# Tuning a minibinder against NrdI

NrdI is a flavodoxin-like protein that partners class Ib ribonucleotide reductases. The site considered here combines several loops, one rich in glycine, with a helical surface of hydrophobic and positively charged side chains.

Target sequence: MGLIVYYSSRSENTHRFLLKLERRLFRLPLGAEEDVPQVSEPYVLVTPTYGGGGTKGAVPKPVIRFLNEPSNRNLIRGVIAAGNTNFGAAFASAGDIVSRKCAVPFLYRFELLGTEEDVANVKHGLERFWTR

Starting binder, 82 residues: DEEEEENGFFSINAELADILELVHDIANFVQLGERDKAFELLLETYRSSPSMFQKVVSLGKELSSVYPGAFEELAERVERYQ

This is the structural model for those sequences.
Amino acid sequence: MGLIVYYSSRSENTHRFLLKLERRLFRLPLGAEEDVPQVSEPYVLVTPTYGGGGTKGAVPKPVIRFLNEPSNRNLIRGVIAAGNTNFGAAFASAGDIVSRKCAVPFLYRFELLGTEEDVANVKHGLERFWTR
Amino acid sequence: DEEEEENGFFSINAELADILELVHDIANFVQLGERDKAFELLLETYRSSPSMFQKVVSLGKELSSVYPGAFEELAERVERYQ
Repeated sequence: MGLIVYYSSRSENTHRFLLKLERRLFRLPLGAEEDVPQVSEPYVLVTPTYGGGGTKGAVPKPVIRFLNEPSNRNLIRGVIAAGNTNFGAAFASAGDIVSRKCAVPFLYRFELLGTEEDVANVKHGLERFWTR
Repeated sequence: DEEEEENGFFSINAELADILELVHDIANFVQLGERDKAFELLLETYRSSPSMFQKVVSLGKELSSVYPGAFEELAERVERYQ
């Protein structure tokens, strides 16, 4: 079963969602880090979405820095994104951006903390994804 | 400062990214009914950097249709508290 790499800000909405999956997690450091962490195995990225409705800044800074390292980028296998439906068409757009640029599938999107249904869908979806 | 961009496979404006993260954390706290946490985060921002405080409030107000009224009320509360 593959690794989940994720970012979650101080509000911890994404962190609290992912704890319910009971899988191997690697949390990206908060804020201004001197070192960008590196992973050595394939992973699915889980990221929140920021931005003001389709402008720059949809993908969090720690996620961008992580994916700008070629060794990390070469190991991404898919993306899951959290969003806020108040952004309309930009809902979970960080997932669209990462999916297009890294050429990986956008596997699932959910709002804020997610629901129990979202947890079940992601859990079962990841089981199928890794056993392909 | 826009000169703080990190260039690479993904481009980033570091200052805008920091502003947007703070705006979204504050707004998410408000949306989840955690208004004291929203206040504390904005107050901390003010104490660390009055310049960053002004940029966060300005952008938050611009997004008012998404987060109606919250940034005006929080900013007024922070300024009155000081």

The binder lays its first helix across the target's loops, while the loop before that helix reaches the helical surface. The second and third helices add further contacts. At each step, a script mutates the running best, and the variant replaces it only if it does better. All structures and outcomes here are predictions, with no binding measurements behind them.

## 1. L41→Q

L41, in the binder's second helix, only grazes target R10. Swapping it for glutamine leaves predicted affinity about the same. Q41 is just as loosely engaged with R10, which suggests that leucine's hydrophobic character matters little here. The starting design remains the running best.

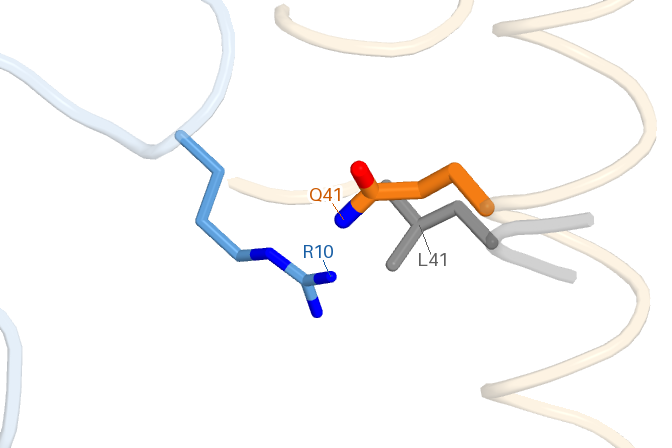
L41→Q beside target R10, with the old side chain in gray, the new one in orange and target residues in blue. Each close-up shows one of several predicted models, with close polar atoms joined by dashes; some don't hold up in repeat predictions, and the text doesn't count them.

## 2. Q31→D/L32→N

Near the end of the first helix, Q31 hydrogen-bonds to target N84 and L32 rests against target L113. The pair of mutations is expected to enhance affinity and is carried forward.

D31 only brushes the target, but N32 forms a hydrogen bond with target N13, and the binder's V23 and A27 settle against target F87. The helix may sit more snugly, though neither mutation can be credited alone.

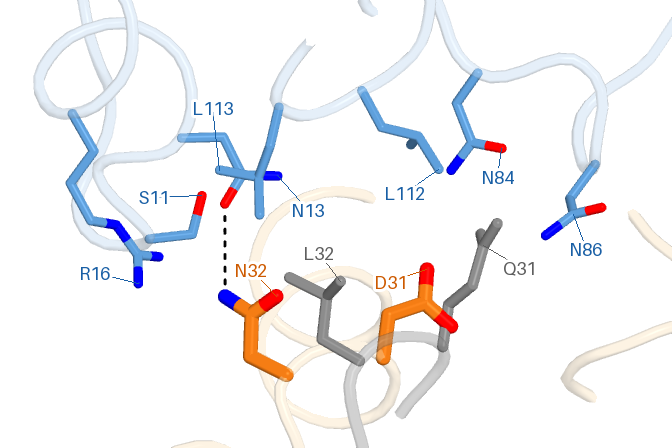
Q31→D/L32→N among target N13, N84, N86 and L113.

## 3. E21→R

E21, midway along the first helix, hydrogen-bonds to target Y7 and nestles against target Y7, S9 and Y50. With arginine there, the design is a far poorer predicted binder. It adopts a different pose, in which R21 has no lasting contact. A long, positive side chain probably cannot replace a carboxylate among these hydroxyl groups.

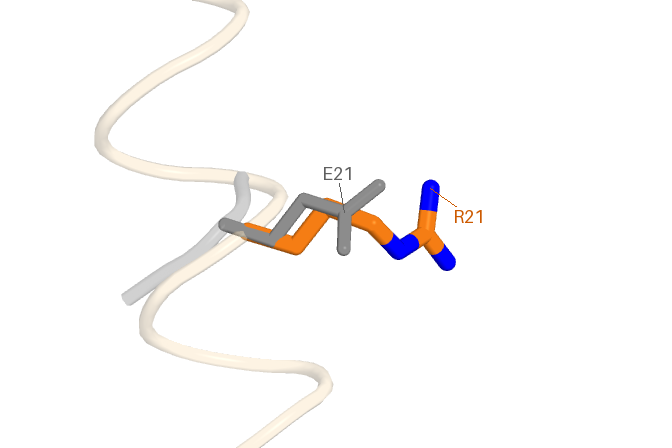
E21→R, with the old binder laid onto the new pose and no target residue close enough to draw.

## 4. H24→L/N32→T

In the first helix, H24 lies against target Y50 and F87 and hydrogen-bonds to the backbone of target G51, while N32 bonds to target N13. This variant is inferior by the score.

L24 still touches both aromatic rings, but its side chain cannot form hydrogen bonds, and T32 only skims N13. Losing either polar link could account for the decline.

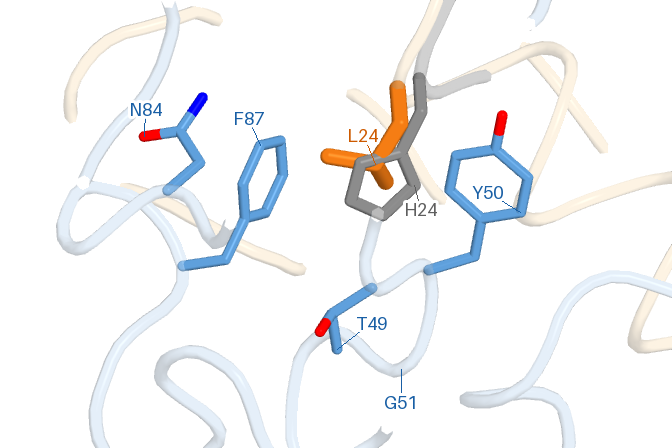
H24→L near target Y50, G51 and F87.

## 5. E6→Q/S64→L

E6, in the binder's opening loop, forms a salt bridge with target R65. S64, in the loop after the third helix, bonds to the backbone of target N86 and touches target F87. Together, the mutations are expected to reduce affinity.

Neither new residue holds a steady contact, and the binder's Y67 stops packing against N86 and F87. The missing charge, the missing hydroxyl or both may be responsible.

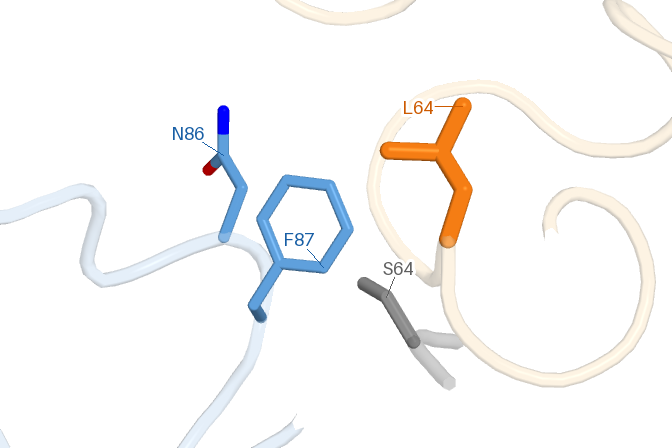
S64→L beside target N86 and F87.

## 6. M52→R/Y67→F

M52, in the third helix, has no stable contact with the target. Loop residue Y67 hydrogen-bonds to target N84 and N86 and leans on target F87. The result is a poorer predicted binder.

R52 stays out of contact, and F67 disengages. Tyrosine's hydroxyl may have held the ring in place, although an indirect effect of R52 cannot be excluded.

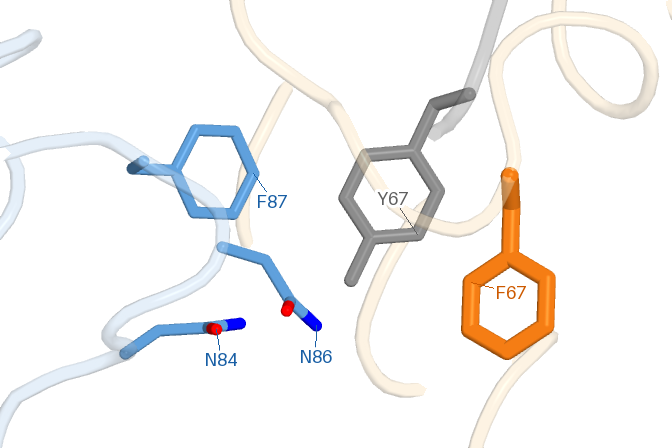
Y67→F with target N84, N86 and F87.

## 7. F10→E/H24→I

From the opening loop, F10 reaches into a largely hydrophobic patch formed by target I64, L67, V98, K101 and C102. H24 contacts target Y50, G51 and F87. These mutations are expected to reduce affinity sharply.

The binder can no longer be placed reliably. A charge in that patch is probably costly, and isoleucine cannot supply histidine's hydrogen bond.

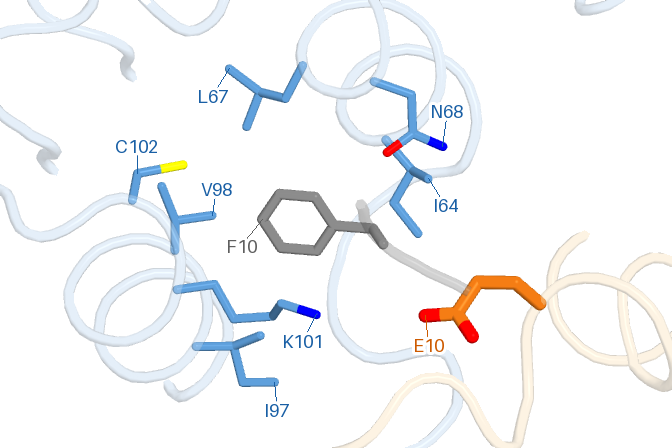
F10→E near target I64, L67, V98 and C102, with the variant laid onto the earlier design's pose.

## 8. E21→W/Y67→W

Both binder residues make hydrogen bonds, E21 with target Y7 and Y67 with target N84 and N86. The double tryptophan variant is far inferior by the score. No trustworthy binding arrangement emerges, so there are no new contacts to interpret. The large rings may fit poorly where smaller polar groups had partners.

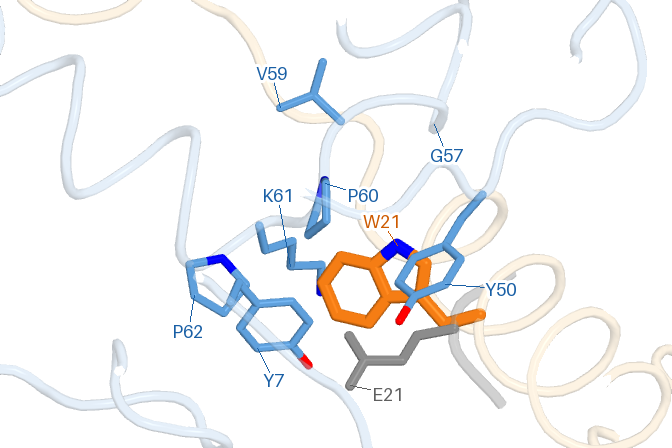
E21→W near target Y7, Y50 and K61.

## 9. I12→L/D25→R

I12, in the opening loop, touches target K61 and I64. D25, in the first helix, hydrogen-bonds to target S9 and S11. Changing both gives a much poorer predicted binder, whose position on the target is uncertain.

Arginine is the likelier culprit, since it removes a hydrogen-bond acceptor and brings positive charge near target R10, but it is not tested alone.

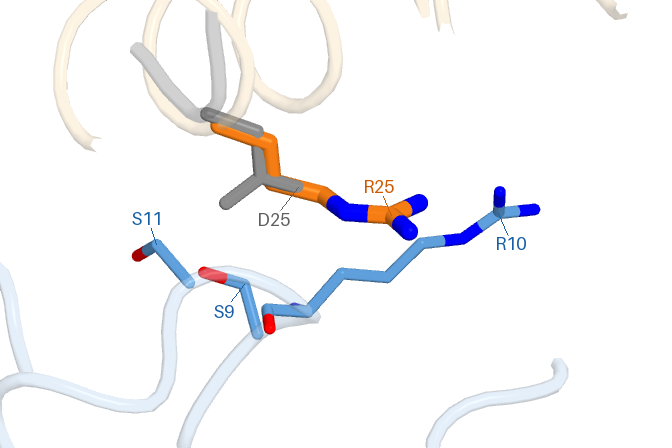
D25→R by target S9, R10 and S11, with the variant laid onto the earlier design's pose.

## 10. D31→H/L63→S

D31 makes only glancing contact with target N84 and N86, while L63, in the third helix, sits against target G52 and F87. The variant is superior by the score and becomes the running best.

H31 reaches target L112, S63 keeps the F87 contact, and the binder's D25 gains a bond to the backbone of target R10. Histidine may fill space that aspartate left empty, though the smaller residue at 63 could also help.

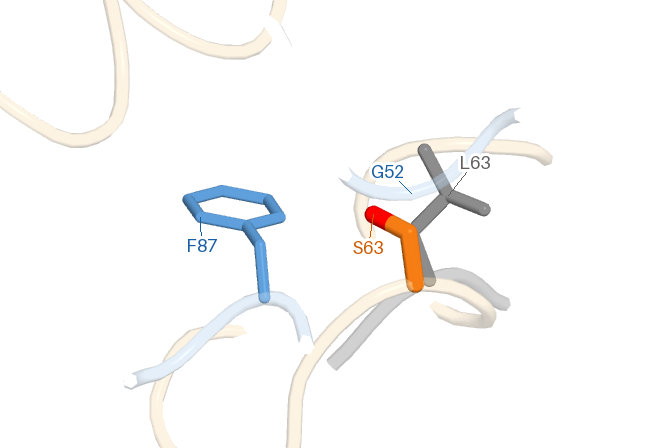
L63→S next to target G52 and F87.

## 11. L20→G

L20, in the first helix, fits against target Y50, G52 and G57 in the glycine-rich loop. Removing its side chain is expected to reduce affinity.

G20 hardly reaches the loop, and the binder's H24 loses its bond to target G51. Leucine probably supplies packing that steadies its neighbours, and glycine may also loosen the helix.

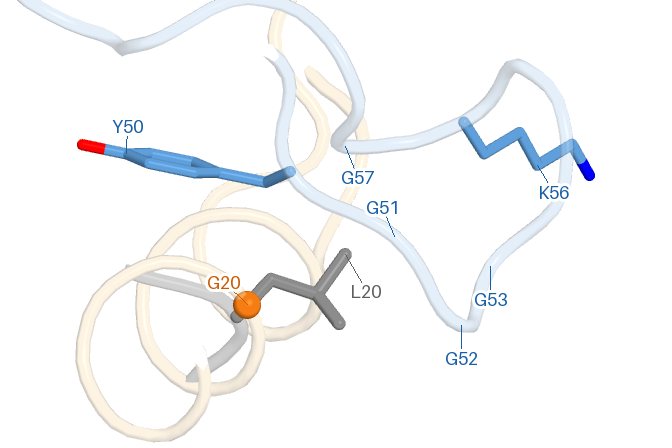
L20→G facing target Y50, G51, G52 and G57.

## 12. L20→F

The same leucine, lying on target Y50, G52 and G57, now becomes aromatic. By the score, this design is far inferior.

F20 does contact the loop, but the binder's H24 loses its hold on target G51 and F87. The rigid ring may prop the helix away from its other partners.

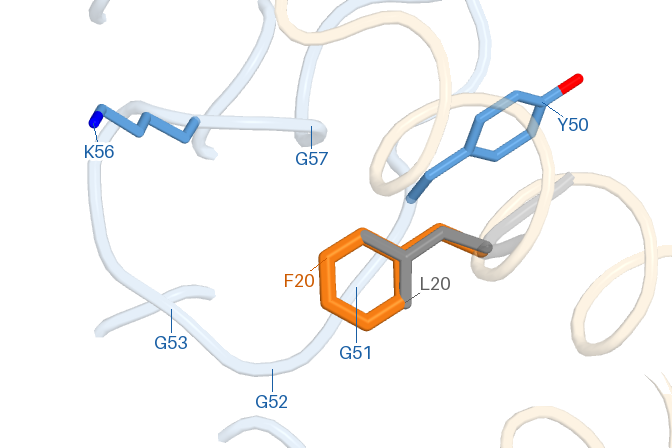
L20→F against target Y50, G51 and G57.

## 13. F10→L/S64→L

F10 occupies the target's hydrophobic patch, and S64 now simply touches target F87. Leucine at both positions makes a poorer predicted binder.

L10 retains target I64, L67 and K101 but misses V98 and C102, suggesting that it fills the patch less completely. L64 still meets F87, while the binder's H24 loses target G51 and F87. Either mutation could contribute.

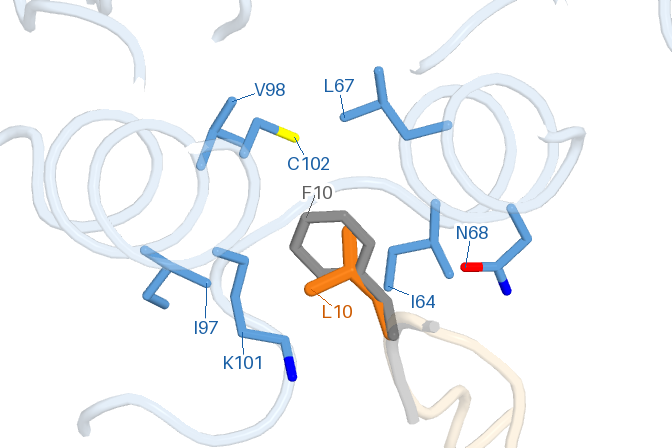
F10→L among target I64, L67, V98, K101 and C102.

## 14. H24→N

H24 sits among target Y50, G51 and F87, with a hydrogen bond to the G51 backbone. Asparagine here is expected to enhance affinity, and the mutation joins the running best.

N24 preserves that bond and both aromatic contacts while adding a hydrogen bond to target N84. The binder's N28 and H31 also gain bonds, to target N84 and N86 respectively, as Y67 gives up its own. The compact amide seems to allow a better-connected polar network along the first helix.

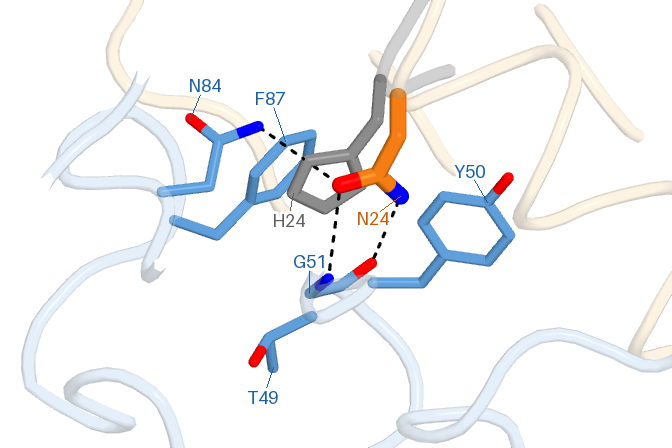
H24→N surrounded by target Y50, G51, N84 and F87.

## 15. F10→D/E44→I

F10 fills the hydrophobic patch, and E44, in the second helix, forms a salt bridge with target R10. Replacing them is expected to reduce affinity greatly.

Neither D10 nor I44 keeps a stable contact. The binder's F9 shifts onto target I64, L67 and I97, but that apparently cannot make up for the lost ring and salt bridge.

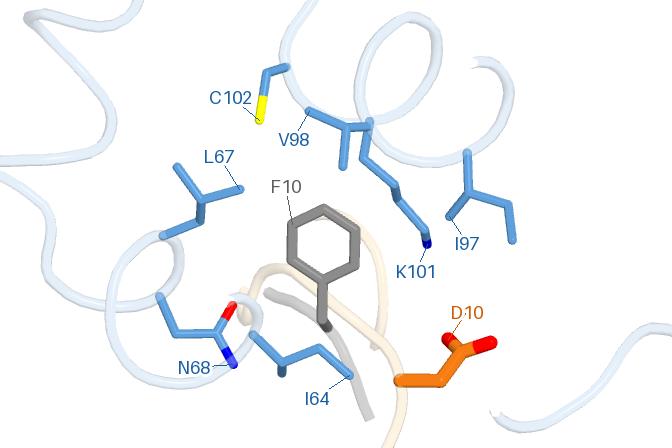
F10→D near target I64, L67, I97 and V98.

## 16. L20→A

In the running best, L20 touches target Y50, G52, G53 and G57. Trimming it to alanine yields a far poorer predicted binder.

A20 only skims the loop, and the binder's N24 loses its bond to target N84. Alanine suits helices well, so missing packing is a likelier cause than a weakened helix. The contacts do not clearly explain why the penalty exceeds glycine's, which arose in an earlier design.

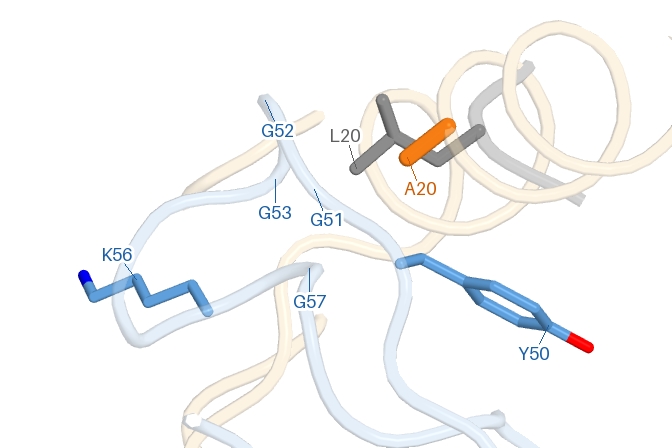
L20→A opposite target Y50, G52, G53 and G57.

## 17. F9→E/L20→Y

F9, in the opening loop, lies against target R73 and K101, and its backbone bonds to target N68 and K101. L20 covers the glycine-rich loop. This combination is much inferior by the score.

E9 makes only faint contact. Y20 gains a bond to the backbone of target G52, but the binder's N24 loses its bonds to target G51 and N84. As with phenylalanine, a ring at 20 may disturb position 24, though losing F9 could matter as much.

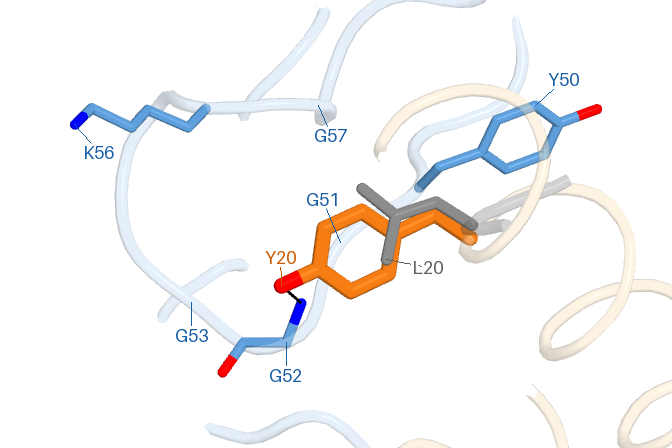
L20→Y alongside target G51, G52 and G57.

## 18. A14→F/E21→D

A14, early in the first helix, just brushes target K61. E21 now hydrogen-bonds to both target Y7 and Y50. The two mutations are expected to reduce affinity.

F14 rests on K61, and D21 keeps both tyrosine bonds while adding a salt bridge to target R10. The binder's D25 also pairs with R10 but loses a bond to target S11, and L20 leaves target Y50. The shorter acid may shift the helix unfavorably, though its effect cannot be separated from that of F14.

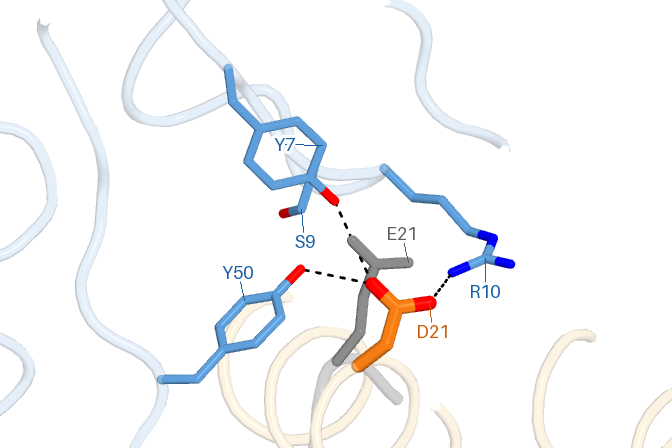
E21→D with target Y7, S9, R10 and Y50.

## 19. S64→Y

The binder's S64 touches target F87 from the loop after the third helix. With tyrosine in its place, the design is inferior by the score.

Y64 also meets F87, but the binder's V23 loses that ring, A17 leaves target K61, and N24 loses its bond to target N84. Extra bulk here may unseat the first helix, which would also fit both variants containing L64.

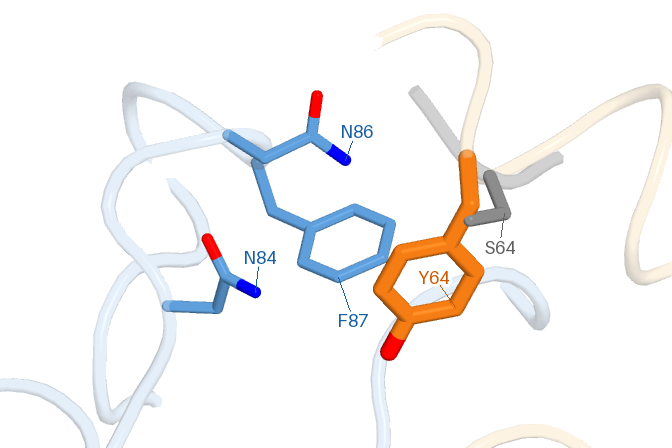
S64→Y close to target N84, N86 and F87.

## The final design

The overall best is the design from step 14, carrying H24→N/Q31→H/L32→N/L63→S relative to the start. It is a far better predicted binder than the starting design, and its interface is modelled with confidence.

Final sequence: DEEEEENGFFSINAELADILELVNDIANFVHNGERDKAFELLLETYRSSPSMFQKVVSLGKESSSVYPGAFEELAERVERYQ

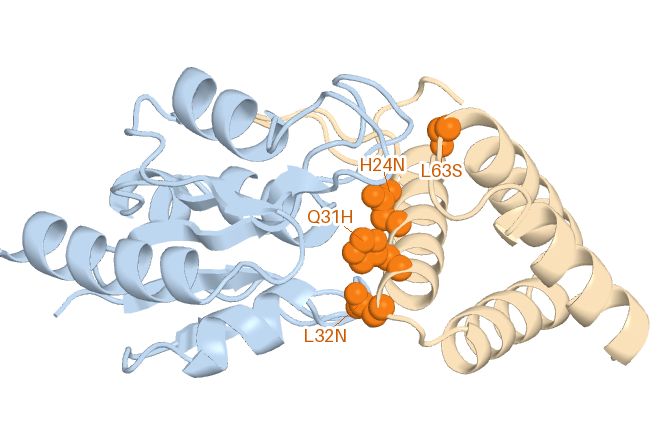
The whole final complex, with the target in pale blue, the binder in pale orange and the side chains that differ from the start as orange spheres.

## What NrdI wants from a binder

The predictions favor hydrophobic anchors at binder positions 10 and 20. Phenylalanine at 10 covers the patch around target I64, L67 and V98. Every variant replacing it does worse, especially those with an acid there, although each carries a second mutation. The evidence at 20 is more direct: leucine suits the glycine-rich loop better than glycine, alanine or phenylalanine, each tested alone.

Along the first helix, they favor well-matched polar groups: E21 for target Y7 and Y50, D25 for target S9 and S11, and N24 to link target G51 and N84. H24→N is the only gain traced to a single mutation, whereas H31, N32 and S63 all arrive through paired changes. Around this core, the binder's acidic E6, D18, E34 and E44 pair with target R65, K61, R16 and R10, respectively.

The predictions argue against arginine at 21, and probably against arginine at 25, acids at 9 or 10, and loss of the tyrosine at 67. Beside target F87, they favor keeping binder position 64 small. Above all, they disfavor bulk that makes a local contact at the expense of the first helix's hydrogen bonds.